# Recognizing a PadR domain with a helical minibinder

A surface that mixes exposed hydrocarbon with charged groups poses a double problem: a binder must cover the nonpolar parts while compensating the polar ones for the water they lose. The target here, a transcription regulator PadR N-terminal domain-containing protein, presents such a surface across helices, strands and loops.

Target sequence: MEDKLLRKLFLGFIQIHILHHAKEHPIFGAWMLEELREHGYTISPGTLYPILHSMENDGLLNKEDRNVAGKIRKYYTATEKGQDVLVEARKKAYELFKEIKD

Starting minibinder, 82 residues: SKEFLVELILMLVNKVNNGKITKDQAKQYLTEVLDDGVGADWVPQDLEDVYDEVVKNVSPELAEIIKPIIDEHIKAIKEANQ

Predicted structure:
């Protein structure tokens, strides 16, 4: 997908997906790559991993390092701020869909 | 799956070719994918198969950057199975 507007919109949608799943359970980068592919998103690790790092820096995600089979895996969960953002994002997404669905 | 890892690697290569990330960043992100456990329960041949497929679609220069990372992961698998 090469359309710049669609890319910007999909990057926003991807962040909502991240908050949704990180609210329900801890997530990690490779898990999220696979989950997004199943939803029809094509996203590079070179895009997704920086997004996860940025969302943690912005206070939307907490990160916890865990040792898994001798390697450090970075787990993310949604913060209270991240969950508040998710609530607002869902409200706006619903209203947008209602307006443009026909 | 092996096909999924090939896809992830080729997307990183594409971002390098388009000037969106550096070669060093591509190495970093591929390492993060593998550290997250992609292919950790595979046999070494599966990772060799991934590299063989990747090399068909990338420049020799980029293939040489990717190979040490794949080989290091193969070594880690062999050591973990001892």
């Amino acid at each position: 997908m090469e359309d710049k507007l669609l890319r910007k919109l999909f990057l926003g949608f991807i962040q909502i997906h991240i908050l949704h799943h990180a609210k329900e359970h801890p997530i990690f980068g490779a898990w999220m790559l696979e989950e997004l592919r199943e939803h029809g998103y094509t996203i590079s690790p070179g895009t997704l991993y920086p997004i996860l790092h940025s969302m943690e820096n912005d206070g939307l995600l907490n990160k916890e390092d865990r040792n898994v089979a001798g390697k450090i895996r970075k787990y993310y969960t949604a913060t209270e701020k991240g969950q508040d953002v998710l609530v607002e994002a869902r409200k706006k997404a619903y209203e947008l869909f209602k307006e443009i669905k026909d | 799956s092996k096909e999924f890892l090939v896809e992830l690697i080729l997307m990183l290569v594409n971002k390098v070719n388009n000037g969106k990330i550096t070669k060093d960043q591509a190495k970093q992100y591929l390492t993060e994918v593998l550290d997250d456990g992609v292919g950790a329960d595979w046999v070494p041949q599966d990772l060799e198969d991934v590299y063989d497929e990747v090399v068909k679609n990338v420049s020799p220069e980029l293939a040489e950057i990717i190979k040490p990372i794949i080989d290091e992961h193969i070594k880690a698998i062999k050591e973990a199975n001892q």

All structures and binding outcomes below come from computational prediction, not measurement. Each mutant is made from, and compared with, the best design so far, called the template.

## Mutant 1: E32A

E32, in binder helix 2, lies against target Y49, hydrogen-bonds to H53 and forms a salt bridge with K74. E32A is predicted to be strongly unfavorable for binding. No reliable complex emerges, probably because a methyl group can replace neither polar interaction.

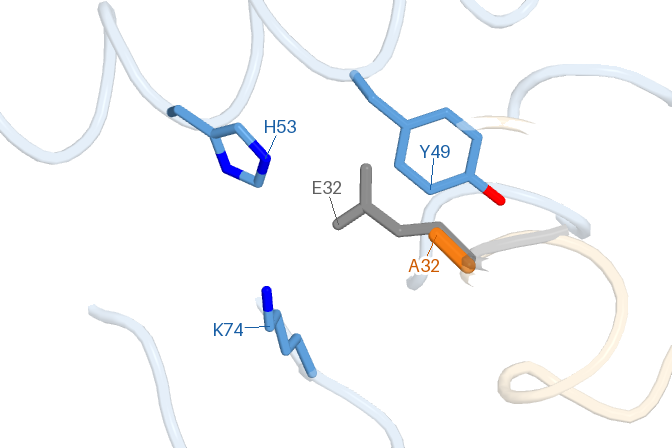
E32A overlaid on the template's pose near target Y49, H53 and K74, with the old side chain gray, the new one orange and target residues blue. Only one of the repeated predictions is pictured each time, with dashes for its possible hydrogen bonds; a bond that most other predictions lack is treated as absent in the text.

## Mutant 2: E7P

Binder E7, in helix 1, pairs with target R37. Consider E7P, which sharply worsens modelled binding. The binder's placement becomes uncertain. Proline removes the charge and lacks the amide hydrogen that a helix needs, and either could be responsible.

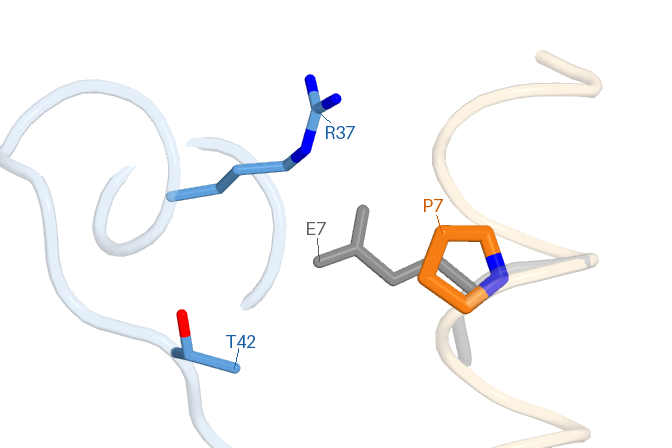
E7P overlaid on the template's pose, beside target R37 and T42.

## Mutant 3: D35L

D35, in binder helix 2, forms a salt bridge with target K71. With the template as the baseline, D35L greatly lowers predicted affinity. No dependable pose remains, perhaps because leucine offers the lysine no countercharge.

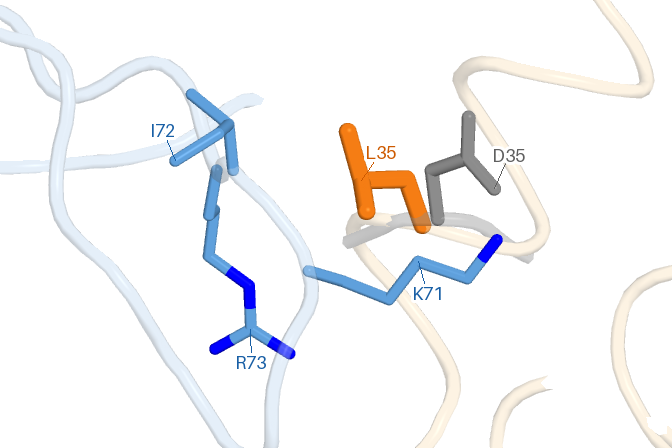
D35L beside target K71, I72 and R73.

## Mutant 4: M11F/H73E

Binder M11, in helix 1, rests on target I43 and S44, while binder H73, in helix 4, hydrogen-bonds to target K71. Swapping in M11F/H73E is expected to leave an about equally good binder, so the template stays.

F11 contacts target T42 and S44. Target K71 gains a salt bridge to binder E73 and a hydrogen bond to the binder's L34 backbone, but loses its bridge to D35. These exchanges may simply cancel.

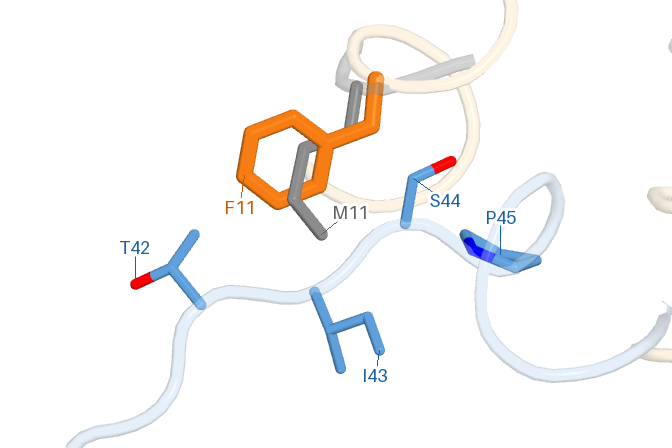
M11F beside target T42, I43, S44 and P45.

## Mutant 5: D36K

D36, in binder helix 2, nestles against target F28, A30 and Y49. It hydrogen-bonds to Y49 and the backbone of G29 and A30, while its own backbone bonds to target R73. With D36K installed, the binder is predicted to prove far inferior. It finds no credible pose, plausibly because lysine cannot accept hydrogen bonds from backbone amides as a carboxylate can.

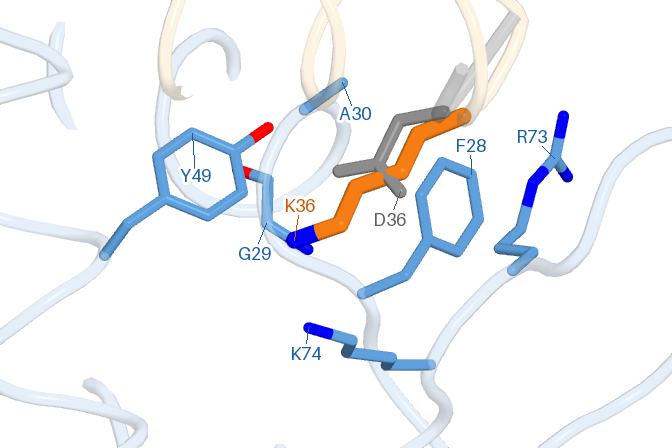
D36K overlaid on the template's pose, near target F28, G29, A30 and Y49.

## Mutant 6: E32S

This swap puts serine in place of the binder glutamate that meets target Y49, H53 and K74. E32S is computed to be highly unfavorable for binding, with no trustworthy complex. Polarity alone seems insufficient, since serine lacks both reach and charge.

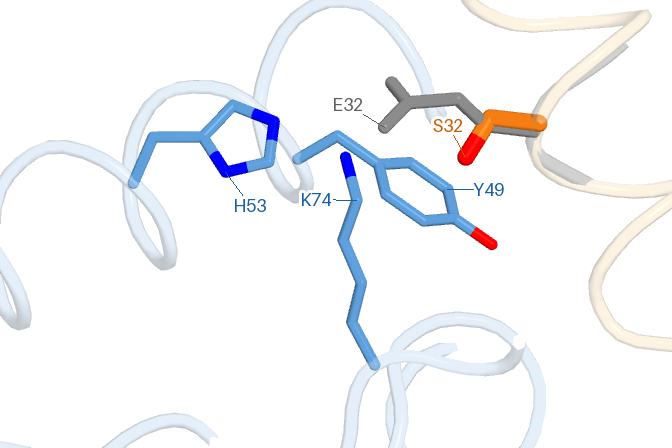
E32S overlaid on the template's pose, near target Y49, H53 and K74.

## Mutant 7: F4L/Y29F

Binder F4, in helix 1, covers target L33, E34 and R37. Binder Y29, in helix 2, covers target P45, G46, Y49 and P50. Consider F4L/Y29F, which severely worsens predicted binding. The pose is unresolved, and the cause could be the lost ring, the lost hydroxyl or both.

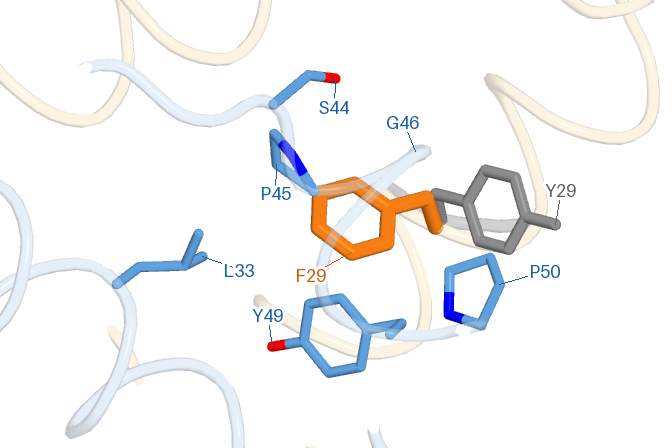
Y29F overlaid on the template's pose, near target P45, G46, Y49 and P50.

## Mutant 8: V33L

V33, in binder helix 2, sits against target P45 and Y49. Relative to the template, V33L raises predicted affinity and is carried forward.

The leucine only grazes target A30, L33, P45 and Y49. Elsewhere, binder M11 gains packing with target T42 and binder H73 with target K71, while binder Y29 leaves target P45. The longer side chain may fill the space better, and leucine generally suits a helix better than valine does.

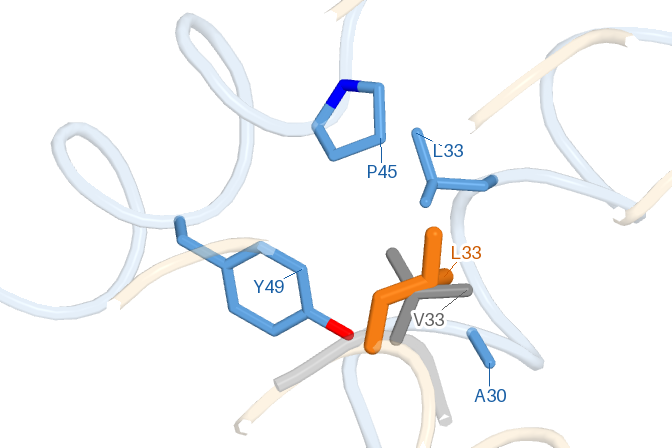
V33L among target A30, L33, P45 and Y49.

## Mutant 9: G37I/A76I

Binder G37, in helix 2, and A76, in helix 4, scarcely reach target A30 and K71, respectively. Swapping in G37I/A76I is predicted to give a stronger binder, which becomes the template.

I37 now packs against target A30 and I76 against target K71, which also hydrogen-bonds to the binder's V38 backbone. Added nonpolar contact probably helps, though neither swap can be credited alone.

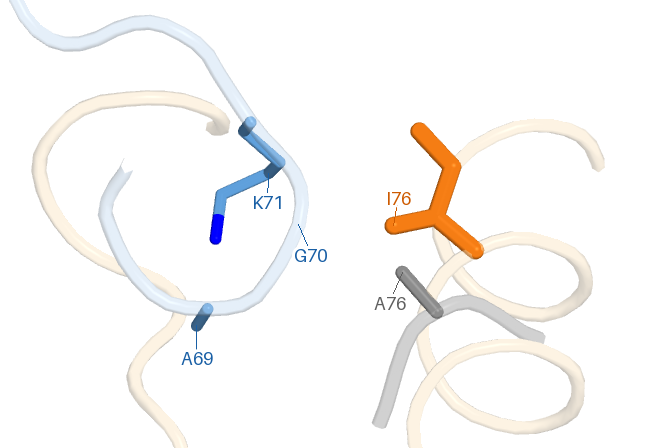
A76I beside target A69, G70 and K71.

## Mutant 10: L8Y

L8, in binder helix 1, contacts target L33 and P45. With L8Y installed, the modelled binder proves much inferior. No convincing complex forms, suggesting that this nonpolar niche cannot accommodate a large ring with a polar tip.

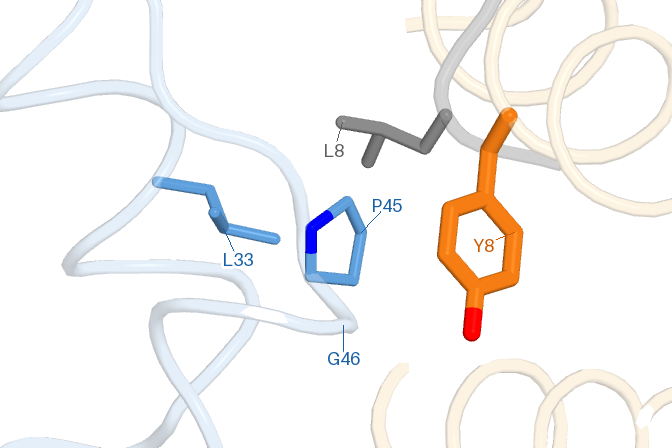
L8Y beside target L33, P45 and G46.

## Mutant 11: E32D/L34H

In binder helix 2, E32 engages target Y49, H53 and K74, while L34 just brushes target K71. E32D/L34H is predicted to be very unfavorable for binding, and its placement is unreliable. Aspartate may be too short despite keeping the charge, but the histidine could also disturb the binder's own packing.

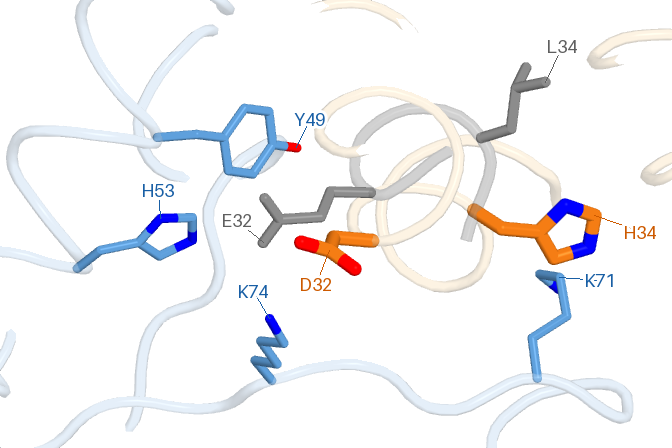
E32D/L34H overlaid on the template's pose, near target Y49, H53, K71 and K74.

## Mutant 12: L8S/D36L

Binder L8 lies on target L33 and P45, and binder D36 hydrogen-bonds to target G29, A30, Y49 and R73. Consider L8S/D36L, which makes computed binding far worse. No firm pose results. Serine presumably gives up nonpolar contact and leucine the side-chain hydrogen bonds, but their shares cannot be separated.

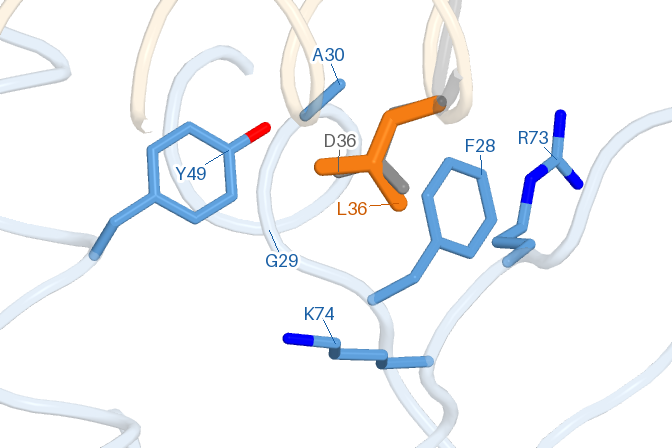
D36L overlaid on the template's pose, near target F28, G29, A30 and Y49.

## Mutant 13: L33W/V38E

In the template, binder L33 rests on target P45 and Y49, and the backbone of binder loop residue V38 bonds to target K71. Against that baseline, L33W/V38E steeply lowers predicted affinity. The complex is ill defined. Tryptophan may overfill the space, although the new charge could also contribute.

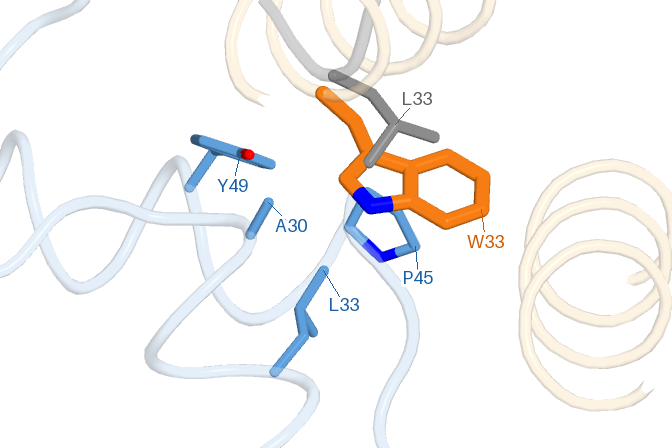
L33W among target A30, L33, P45 and Y49.

## Mutant 14: A40E

A40, in a binder loop, lightly touches target A69. Swapping in A40E leaves predicted binding about the same, and the template is retained.

E40 forms a salt bridge with target R73. Target K71 gains a bridge to binder E72 and packing with V38, but loses the V38 backbone bond and packing with H73. Binder I37 also leaves target A30, so the losses appear to offset the gains.

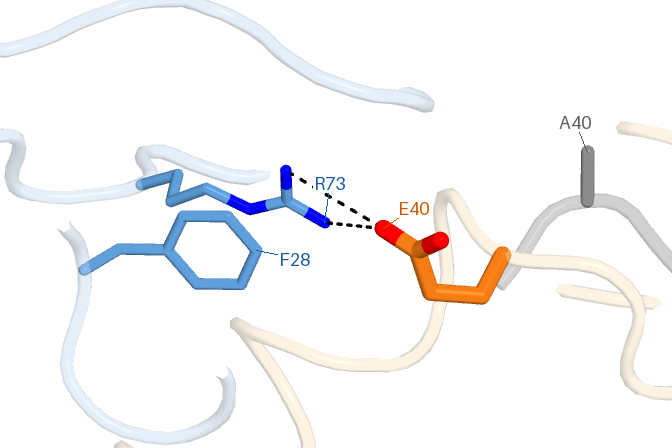
A40E near target F28 and R73, with the template overlaid on the mutant's pose.

## Mutant 15: K15D

K15, in binder helix 1, contacts target S44 and G46, hydrogen-bonds to T47 and lies near the like charge of R7. With K15D installed, the binder is predicted to prove superior, and the swap is kept.

D15 hydrogen-bonds to target S44, and binder K20 takes over the bond to target T47. Binder M11 and L12 gain packing with target P45, while M11 leaves target I43. Relief of charge repulsion is a likely contributor.

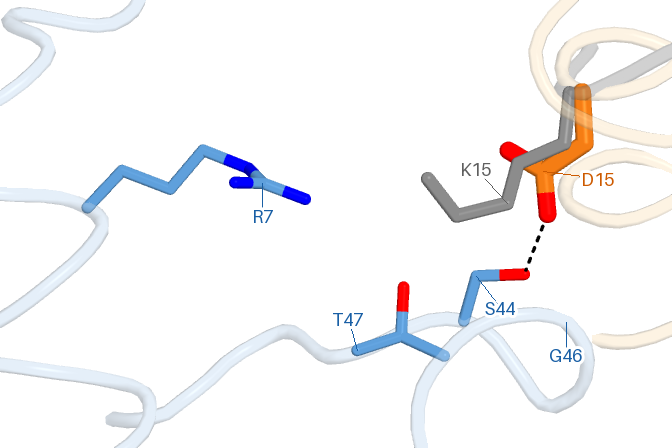
K15D beside target R7, S44, G46 and T47.

## Mutant 16: D36W

Binder D36 lies against target F28 and A30 and hydrogen-bonds to G29, A30, Y49 and R73. D36W is predicted to be strongly unfavorable for binding and is not kept.

W36 packs against target F28, R73 and Y75 and bonds to the K74 backbone, but the aspartate's hydrogen bonds are gone. Other contacts shift too, and binder E32 loses its bond to target H53. The new contacts apparently cannot repay these losses.

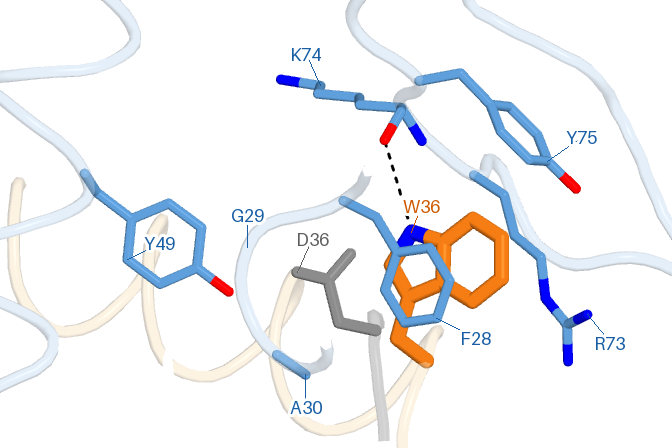
D36W among target F28, G29, A30, Y49, R73, K74 and Y75.

## What the target wants

The best design carries K15D/V33L/G37I/A76I. It is predicted to bind far better than the start, with a confidently modelled interface.

Final sequence: SKEFLVELILMLVNDVNNGKITKDQAKQYLTELLDDIVGADWVPQDLEDVYDEVVKNVSPELAEIIKPIIDEHIKIIKEANQ

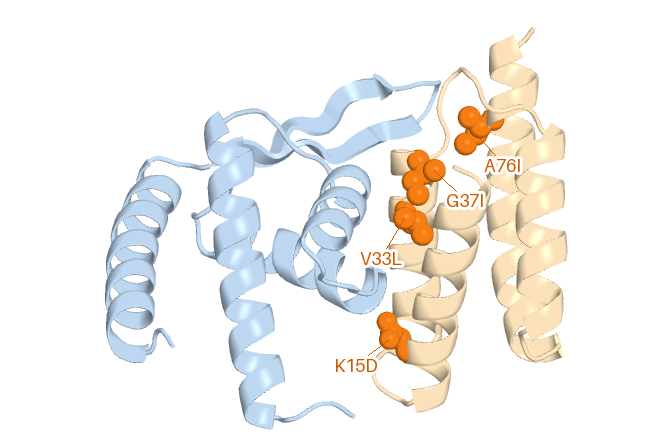
The final complex, with the target pale blue, the binder pale orange and side chains that differ from the start as orange spheres.

The predictions favor precisely placed acidic groups on the binder: D36 at the target's G29 and A30 backbone, E32 at target H53 and K74, and E7 at target R37. They also prefer aspartate to leucine at binder position 35, although it only packs against target K71 in the final model, and aspartate to lysine at position 15.

Around these groups, they favor fitted nonpolar packing. Binder F4, L8, M11, L12, Y29 and L33 cover the patch around target L33, P45 and Y49. Isoleucines at binder positions 37 and 76, favored as a pair, extend the cover to target A30 and K71.

The predictions disfavor trimming binder E32, replacing D36 with a basic or bulky residue, and placing proline at position 7 or tyrosine at position 8. Tryptophan at position 33 is also suspect, and extra salt bridges bring no clear predicted gain when other contacts are lost in exchange.